# Side-chain swaps in a minibinder for ejaculatory bulb-specific protein 3

The target was ejaculatory bulb-specific protein 3 from Folsomia candida.

Target sequence: MGTKFVFLVAAAVMMMLTQTTTGQGVTSEILERINVDTYLQNRRLVEYHINCLLYSGPCDKIGNEIKRLFNSLRYAGITTTECRVCNPDQQRRLAKVARHWQTNYPKAWRDLNEAMRN

Starting minibinder: MREERIRRLERLAAELFEEFRAAARRAEAAGRSSADAERDLDRAIRAFLERRGLSPTEEQLEEVVLQLQVLNHGGGDPAVAARLLRVLERIIAA

Modelled complex:
Amino acid sequence: MGTKFVFLVAAAVMMMLTQTTTGQGVTSEILERINVDTYLQNRRLVEYHINCLLYSGPCDKIGNEIKRLFNSLRYAGITTTECRVCNPDQQRRLAKVARHWQTNYPKAWRDLNEAMRN
Amino acid sequence: MREERIRRLERLAAELFEEFRAAARRAEAAGRSSADAERDLDRAIRAFLERRGLSPTEEQLEEVVLQLQVLNHGGGDPAVAARLLRVLERIIAA
């Protein structure tokens, strides 16, 4: 259950970073400019995006992009989602995001898993 | 009278944003850890507001710093700027 959800969250972030050539609704230049290590160190920014995604908090442009991608993945269903666009660097970055949430925001992690099932 | 309040609010926000960016640049140049940089920003913003006779609650200070961080990260998102103005208005009204 949680493993598929971890993969979907990670894939969502990576799809936003790689869909410039194929998709609309992902602003990959903005997301590609984000250094994941630096971003995850900014507690207030990470929590802002968690609230935007899960708890009806306000969203900035980046938060709206993440929210749109999350909704697209939920609409498509877990069983149809594969990380075909993930290269090894993208997978490592996604793993960092997932591990950070699991470690520092366990309630948000559980709520994200629940939201993907419904 | 209302126009003057709005202009004061906008000037305060602009000056505050400049102070935030200066403090962020100082923390980065000094190689501050994430936790230390967060404290540096809080200290700088609190001092800025206190120098102007304002006394934000801890919750208001947290909200101000949050909106400044989001505004700086997102490159001037108008919705974020509007939220910053609203919290500053509450601080001034108190």
């Amino acid at each position: 259950m949680g493993t598929k959800f971890v993969f979907l969250v990670a894939a969502a972030v990576m799809m936003m970073l790689t869909q410039t050539t194929t998709g609309q609704g992902v602003t990959s230049e903005i997301l590609e400019r984000i250094n994941v290590d630096t971003y995850l160190q900014n507690r207030r920014l990470v929590e802002y995006h968690i609230n935007c995604l899960l708890y009806s908090g306000p969203c900035d442009k980046i938060g709206n992009e993440i929210k749109r991608l999350f909704n697209s993945l939920r609409y498509a269903g877990i069983t149809t989602t594969e990380c075909r666009v993930c290269n090894p660097d993208q997978q490592r970055r996604l793993a960092k995001v997932a591990r950070h949430w699991q470690t520092n925001y366990p309630k948000a992690w559980r709520d994200l898993n629940e939201a993907m099932r419904n | 009278m209302r126009e003057e309040r709005i202009r004061r609010l906008e000037r305060l926000a602009a000056e505050l944003f400049e102070e935030f960016r200066a403090a962020a640049r100082r923390a980065e140049a000094a190689g501050r850890s994430s936790a230390d940089a967060e404290r540096d920003l809080d200290r700088a913003i609190r001092a800025f507001l206190e120098r102007r006779g304002l006394s934000p609650t801890e919750e208001q200070l947290e909200e101000v710093v949050l909106q400044l961080q989001v505004l700086n990260h997102g490159g001037g998102d108008p919705a974020v700027a509007a939220r910053l103005l609203r919290v500053l208005e509450r601080i001034i009204a108190a």

All structures here were modeled by computer, and the binding outcomes drawn from them are predictions, not measurements.

Trial 1. With the starting design as the first template, the swap A94->S was expected to leave binding about the same. Neither alanine nor serine kept steady contact with the target from this position at the binder's C-terminus, so the added hydroxyl had no partner there. The template was retained.

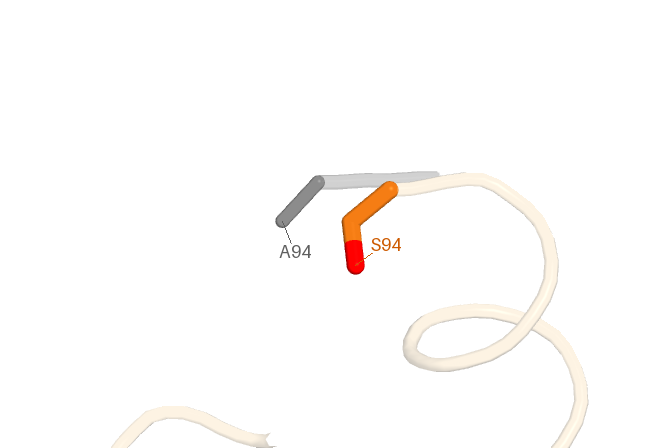
A94->S, with no target residue near enough to draw; close-ups show the old side chain in gray, the new one in orange and target residues in blue. Dashes in these pictures mark polar contacts in a single prediction; a bond that most other predictions lack is treated as absent in the text.

Trial 2. Q67->N, in the binder's third helix, gave a design expected to bind about as well as the template. Glutamine had no lasting contact with the target, and the shorter asparagine found none either. The swap was not kept.

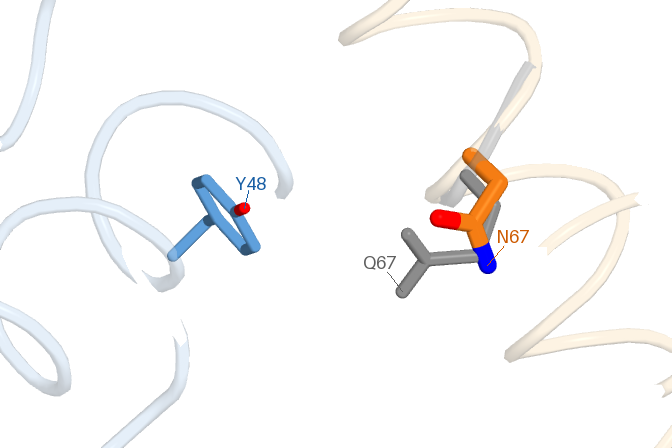
Q67->N beside target Y48.

Trial 3. H73->F, also in the third helix, was expected to make a stronger binder. Histidine had rested against target L45 and I62, and phenylalanine reached I34 and Y39 as well. A larger, nonpolar ring probably suited this hydrophobic cluster better than a polar imidazole. This design became the template.

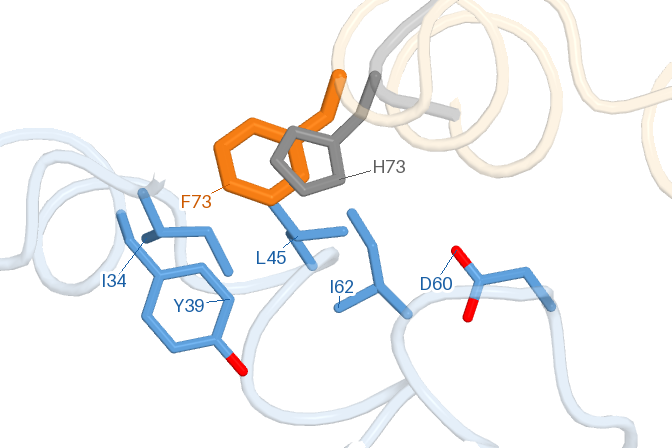
H73->F among target I34, Y39, L45, D60 and I62.

Trial 4. After D42->E, in the second helix, a much weaker binder was expected. Aspartate had formed a salt bridge with target R44, whereas the glutamate variant could not be placed reliably on the target. Since the charge was unchanged, side-chain length and geometry seemed to matter here. D42 stayed.

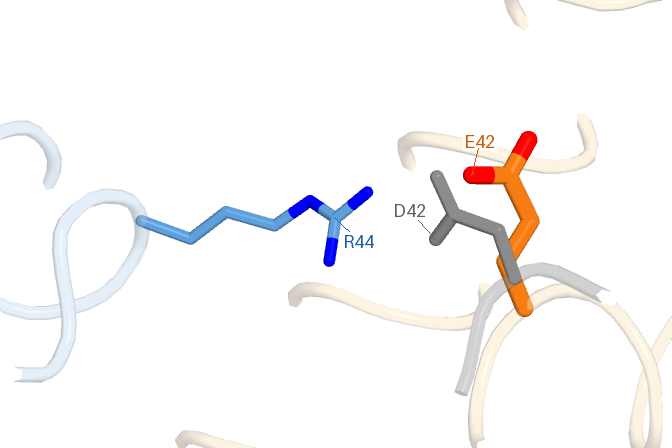
D42->E next to target R44.

Trial 5. The E38->I variant was expected to be a far weaker binder. From the second helix, glutamate had paired with target R43 and lain against R44. Isoleucine cannot form a salt bridge, which may explain why no dependable binding arrangement emerged. The template stood.

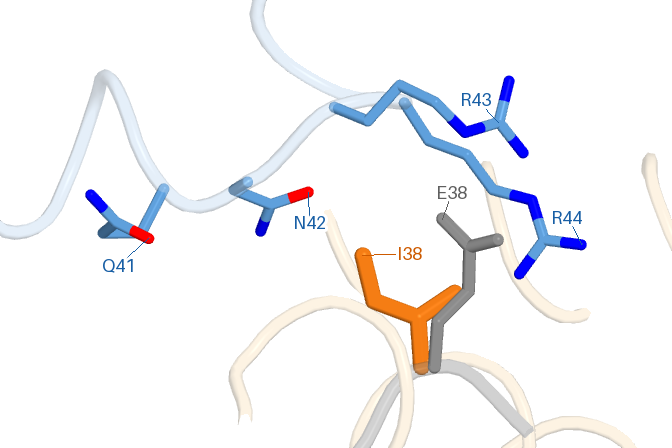
E38->I, overlaid on the template's pose, with target Q41, N42, R43 and R44.

Trial 6. Q69->N, in the third helix, yielded a design expected to be a stronger binder. Glutamine had leaned on target R44, while asparagine hydrogen-bonded to target N42, its shorter reach apparently putting the amide in a useful place. Binder R83 also gained a hydrogen bond to the backbone of target C59. N69 joined F73 in the template.

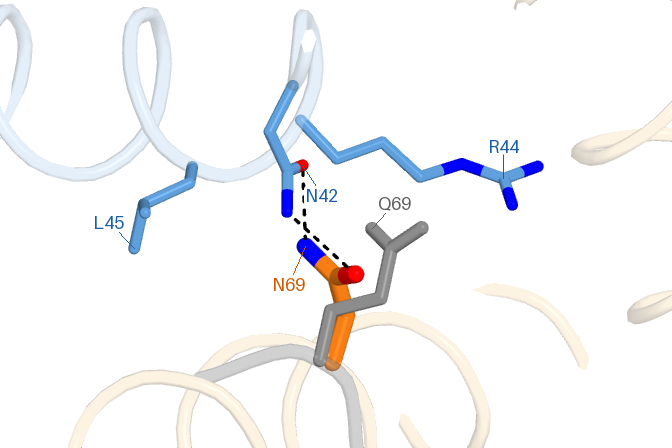
Q69->N with target N42, R44 and L45.

Trial 7. A far weaker binder was expected from F73->L. Phenylalanine had spanned target I34, Y39, L45 and I62, but with leucine the complex had no trustworthy model. Hydrophobicity alone seemed insufficient, and the site may have needed the breadth of a flat ring. F73 was retained.

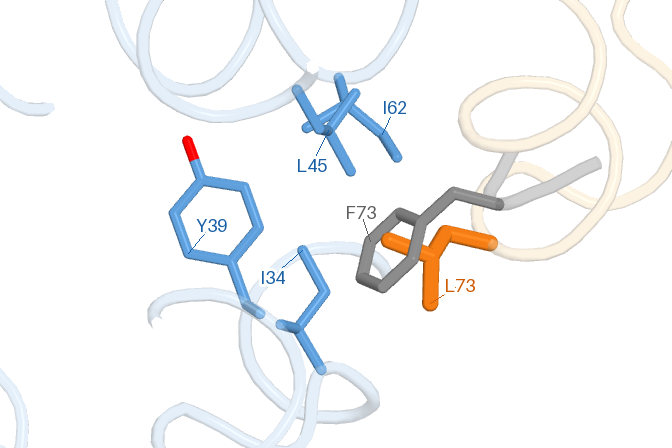
F73->L facing target I34, Y39, L45 and I62.

Trial 8. Combining E38->R with F73->L was expected to give a much weaker binder, with no reliable placement on the target. Arginine put a positive charge where glutamate had paired with target R43, and leucine removed the ring from the hydrophobic cluster. Because F73->L alone had already caused a large predicted loss, the cost of R38 could not be judged. Both were discarded.

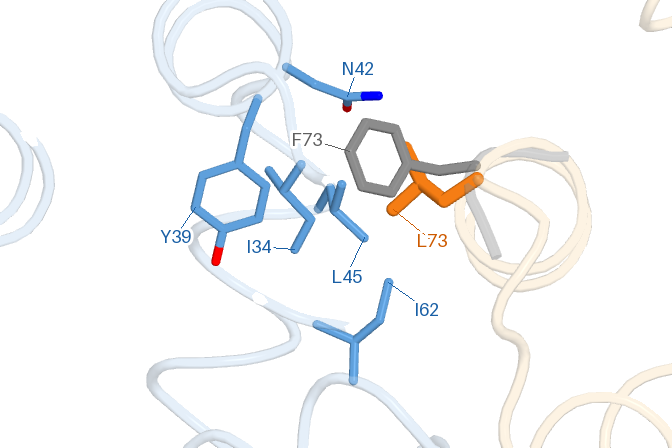
F73->L, overlaid on the template's pose, with target I34, Y39, N42, L45 and I62.

Trial 9. D42->V and V70->N together produced a design expected to be far weaker as a binder. The first removed the carboxylate that paired with target R44. The second put a polar amide in the third helix, where valine had nestled against target L45, Y48 and D60. Either could have explained the lack of a convincing complex, and neither was kept.

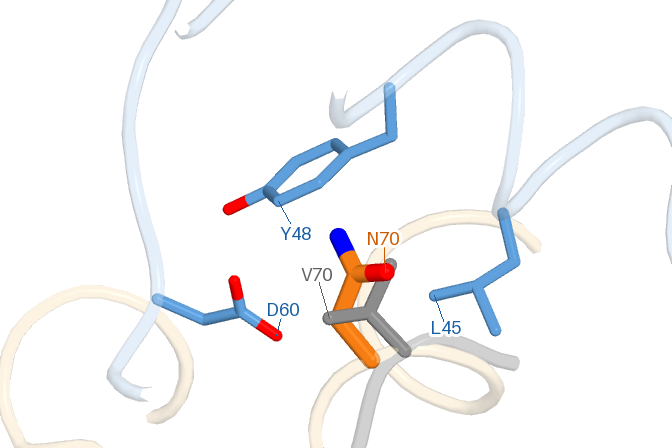
V70->N, superimposed on the template's pose, near target L45, Y48 and D60.

Trial 10. With E62->D, in the third helix, the design was expected to be a weaker binder. E62 had paired with target R43 and R44 in the starting design, but had no steady contact in this template, and neither did aspartate. The binder shifted on the target, though the contacts did not explain the loss. E62 stayed.

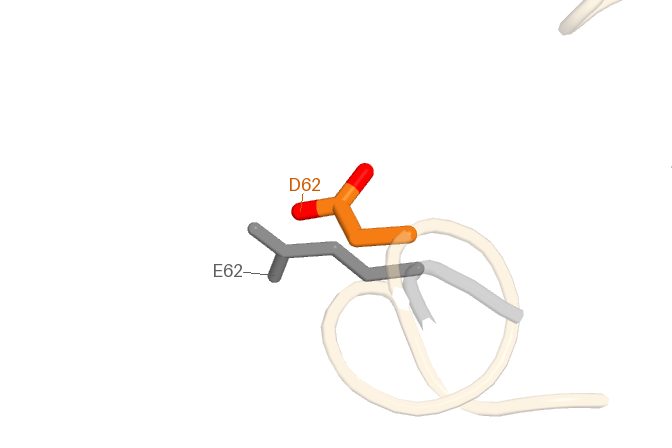
E62->D, with no target residue close enough to show.

Trial 11. The pair D42->S and R83->A was expected to make a much weaker binder. Serine gave up the salt bridge to target R44. In the fourth helix, alanine could not replace arginine's contact with target P58 or its hydrogen bonds to Y48 and the C59 backbone. The binder's position became uncertain, and neither swap could be singled out. The template was unchanged.

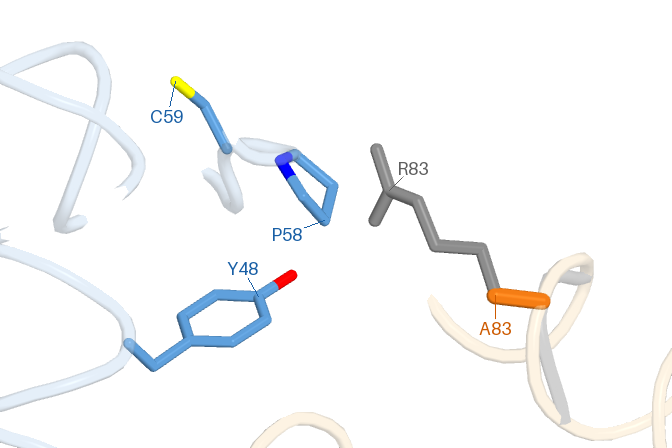
R83->A, overlaid on the template's pose, with target Y48, P58 and C59.

Trial 12. V65->A, in the third helix, left expected binding essentially level. Valine had only grazed target R44, while alanine packed against it as the binder moved. Binder E38 gained a salt bridge to R44, E62 paired with R43 and R44, and binder D77 no longer crowded the like-charged target D60. However, binder R83 lost its bond to the target C59 backbone. These changes brought no net predicted gain, and V65 remained.

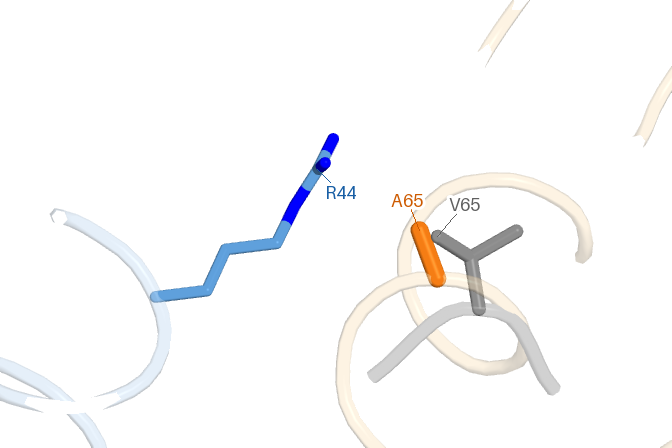
V65->A beside target R44.

Trial 13. A stronger binder was expected when L66->T and Q67->Y were made together in the third helix. Leucine had contacted target R44 and Y48, while threonine kept only Y48. Tyrosine packed against Y48, which glutamine had merely brushed. The binder repositioned, letting its E62 lie against target R44 and form salt bridges with R43 and R44, while its R83 lost the hydrogen bonds to Y48 and C59. The gain may have come from this new seating and could not be assigned to either swap alone. Both entered the template.

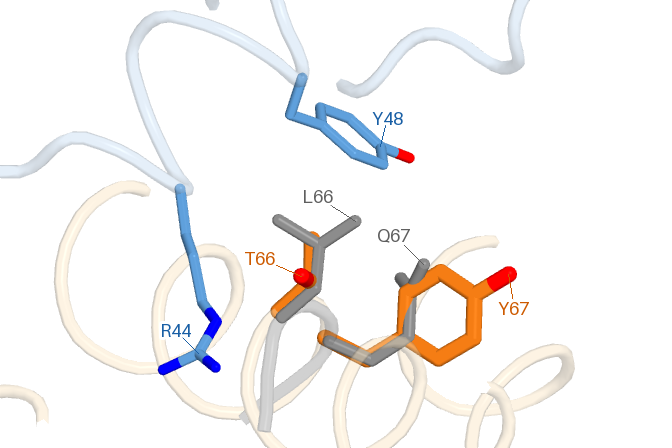
L66->T and Q67->Y with target R44 and Y48, the old binder overlaid on the new pose.

Trial 14. On the new template, E62->D was expected to bind about equally well. Glutamate had paired with target R43 and R44 but also sat near the like-charged target E47. Aspartate kept only the R44 salt bridge, and as the pose adjusted, binder E38 traded packing on R44 for a salt bridge with it. Those changes may have balanced out, and the contrast with trial 10 suggested that the swap's effect depended on its surroundings. E62 was retained.

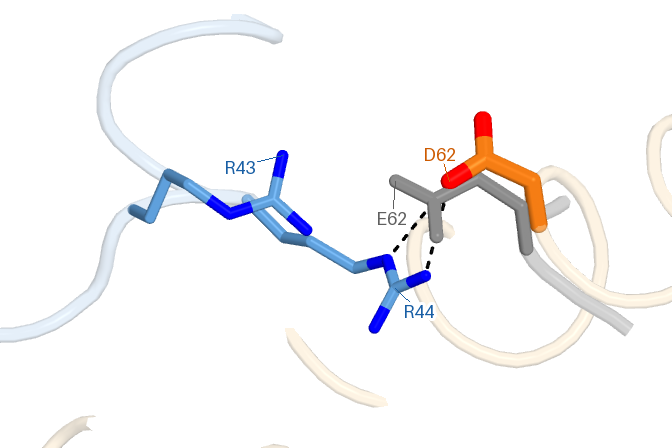
E62->D with target R43 and R44.

Trial 15. E38->N resulted in a design expected to be a far weaker binder. The salt bridge to target R43 and the packing on R44 disappeared, leaving asparagine just skimming Q41. Since both a nonpolar and a neutral polar replacement had fared badly, this position probably needed glutamate's negative charge, perhaps along with its reach. The swap was dropped.

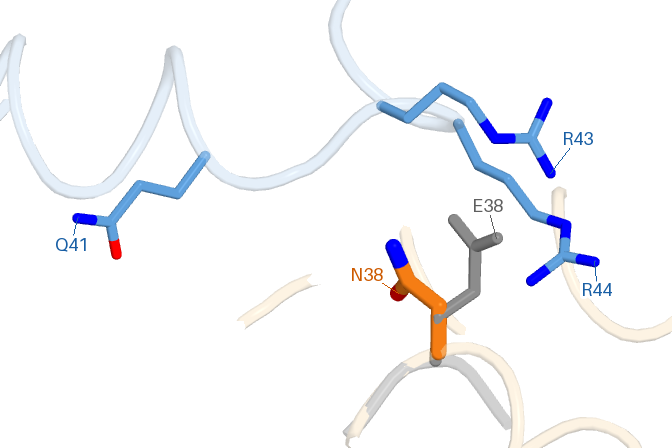
E38->N near target Q41, R43 and R44.

Trial 16. Little change in binding was expected from Y67->V. Valine lost tyrosine's contact with target Y48, the binder shifted, and its E62 stopped packing on target R44. The aromatic contact therefore seemed dispensable, hinting that T66 had mattered in trial 13, although L66->T was never tried alone. The template kept Y67.

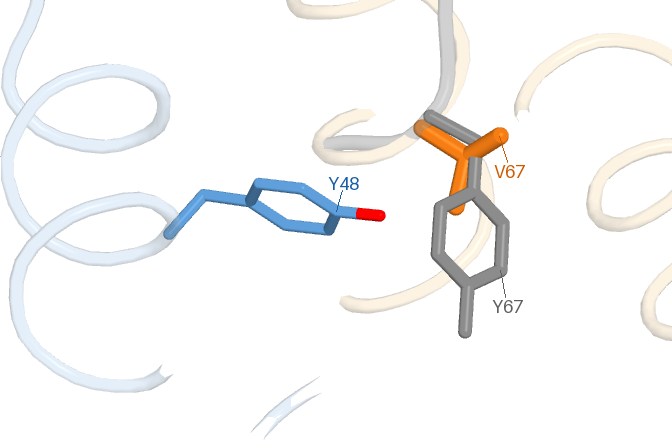
Y67->V beside target Y48.

Trial 17. S34->L, in the second helix, was expected to produce a weaker binder. Serine had hydrogen-bonded to target Q41, and leucine could only press against it. A bulky, nonpolar group was probably a poor match for this polar neighbor. S34 stayed.

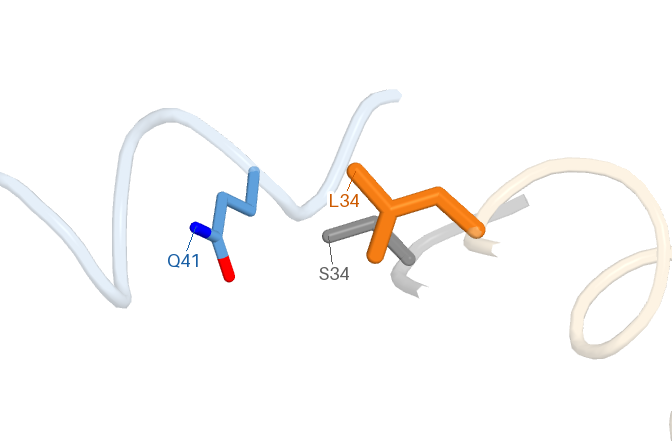
S34->L next to target Q41.

Trial 18. The G76->P variant, altered in the loop after the third helix, was expected to be a stronger binder. Glycine had made no persistent contact, whereas proline's backbone hydrogen-bonded to target K61. Proline has no backbone NH to donate, so it may have helped by stiffening the loop and presenting its carbonyl. Although binder E62 lost its packing on target R44, this design became the template.

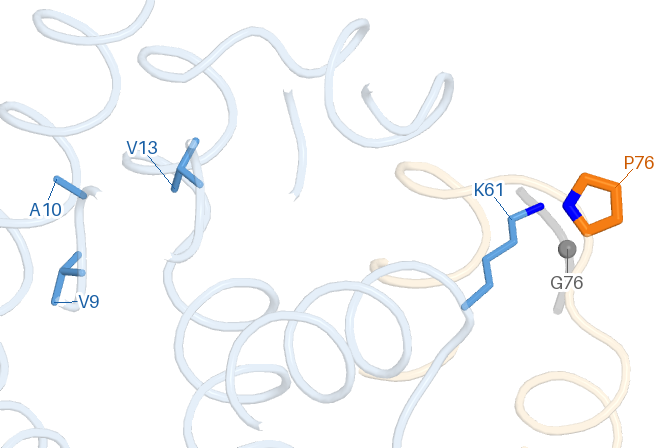
G76->P with target V9, A10, V13 and K61.

Trial 19. With S34->A, expected binding was about unchanged. In this template serine touched target Q41 only lightly, as did alanine. Read alongside the leucine variant, this suggested that small size mattered more here than the hydroxyl. The swap was not adopted.

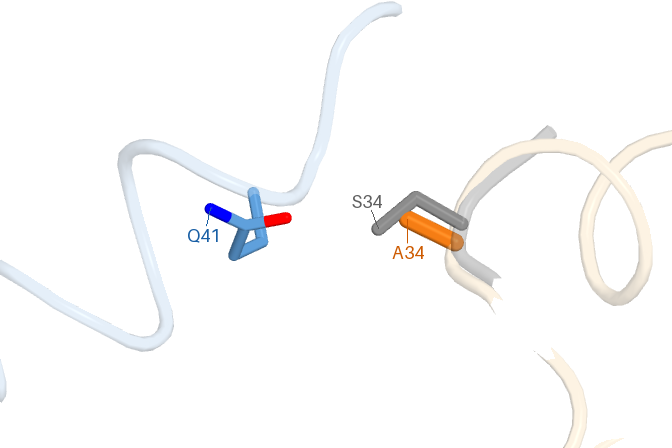
S34->A beside target Q41.

The best design was the template from trial 18, carrying L66->T, Q67->Y, Q69->N, H73->F and G76->P. Its interface was modeled with confidence, and it was expected to be a much stronger binder than the starting design.

Final minibinder: MREERIRRLERLAAELFEEFRAAARRAEAAGRSSADAERDLDRAIRAFLERRGLSPTEEQLEEVVTYLNVLNFGGPDPAVAARLLRVLERIIAA

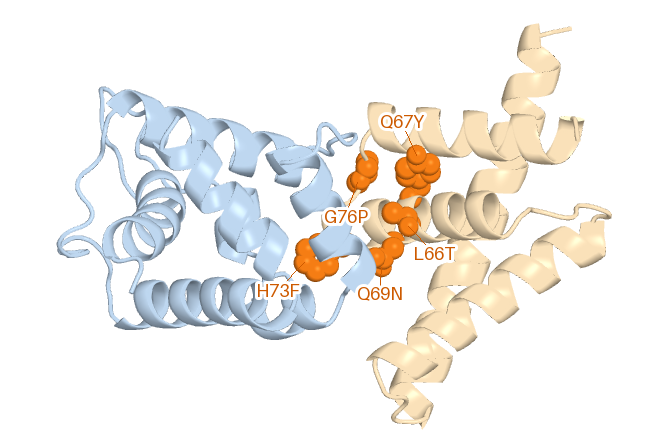
The whole final complex, with the target in pale blue, the binder in pale orange and the side chains that differ from the start as orange spheres.

Against this target, the predictions favored an aromatic anchor and well-placed acids. Binder F73 covered target I34, Y39, L45 and I62, where histidine did less well and leucine far worse. Binder E38 paired with target R43, D42 with R44, and E62 with both. The results argued against neutralizing position 38 or lengthening D42, while position 62 tolerated aspartate in only one of two templates.

Around these anchors, the predictions favored asparagine at binder position 69, bonding to target N42, and proline at 76, which joined G74 and D77 in hydrogen bonds to target K61. Binder T66 and Y67 helped as a pair against target Y48, though the tyrosine was replaceable. Binder V70 packed on target Y48 and D60, and R83 on P58, but neither was tested alone. Position 65 accepted valine or alanine, and position 34 was best kept small, avoiding a bulky hydrophobic side chain beside target Q41.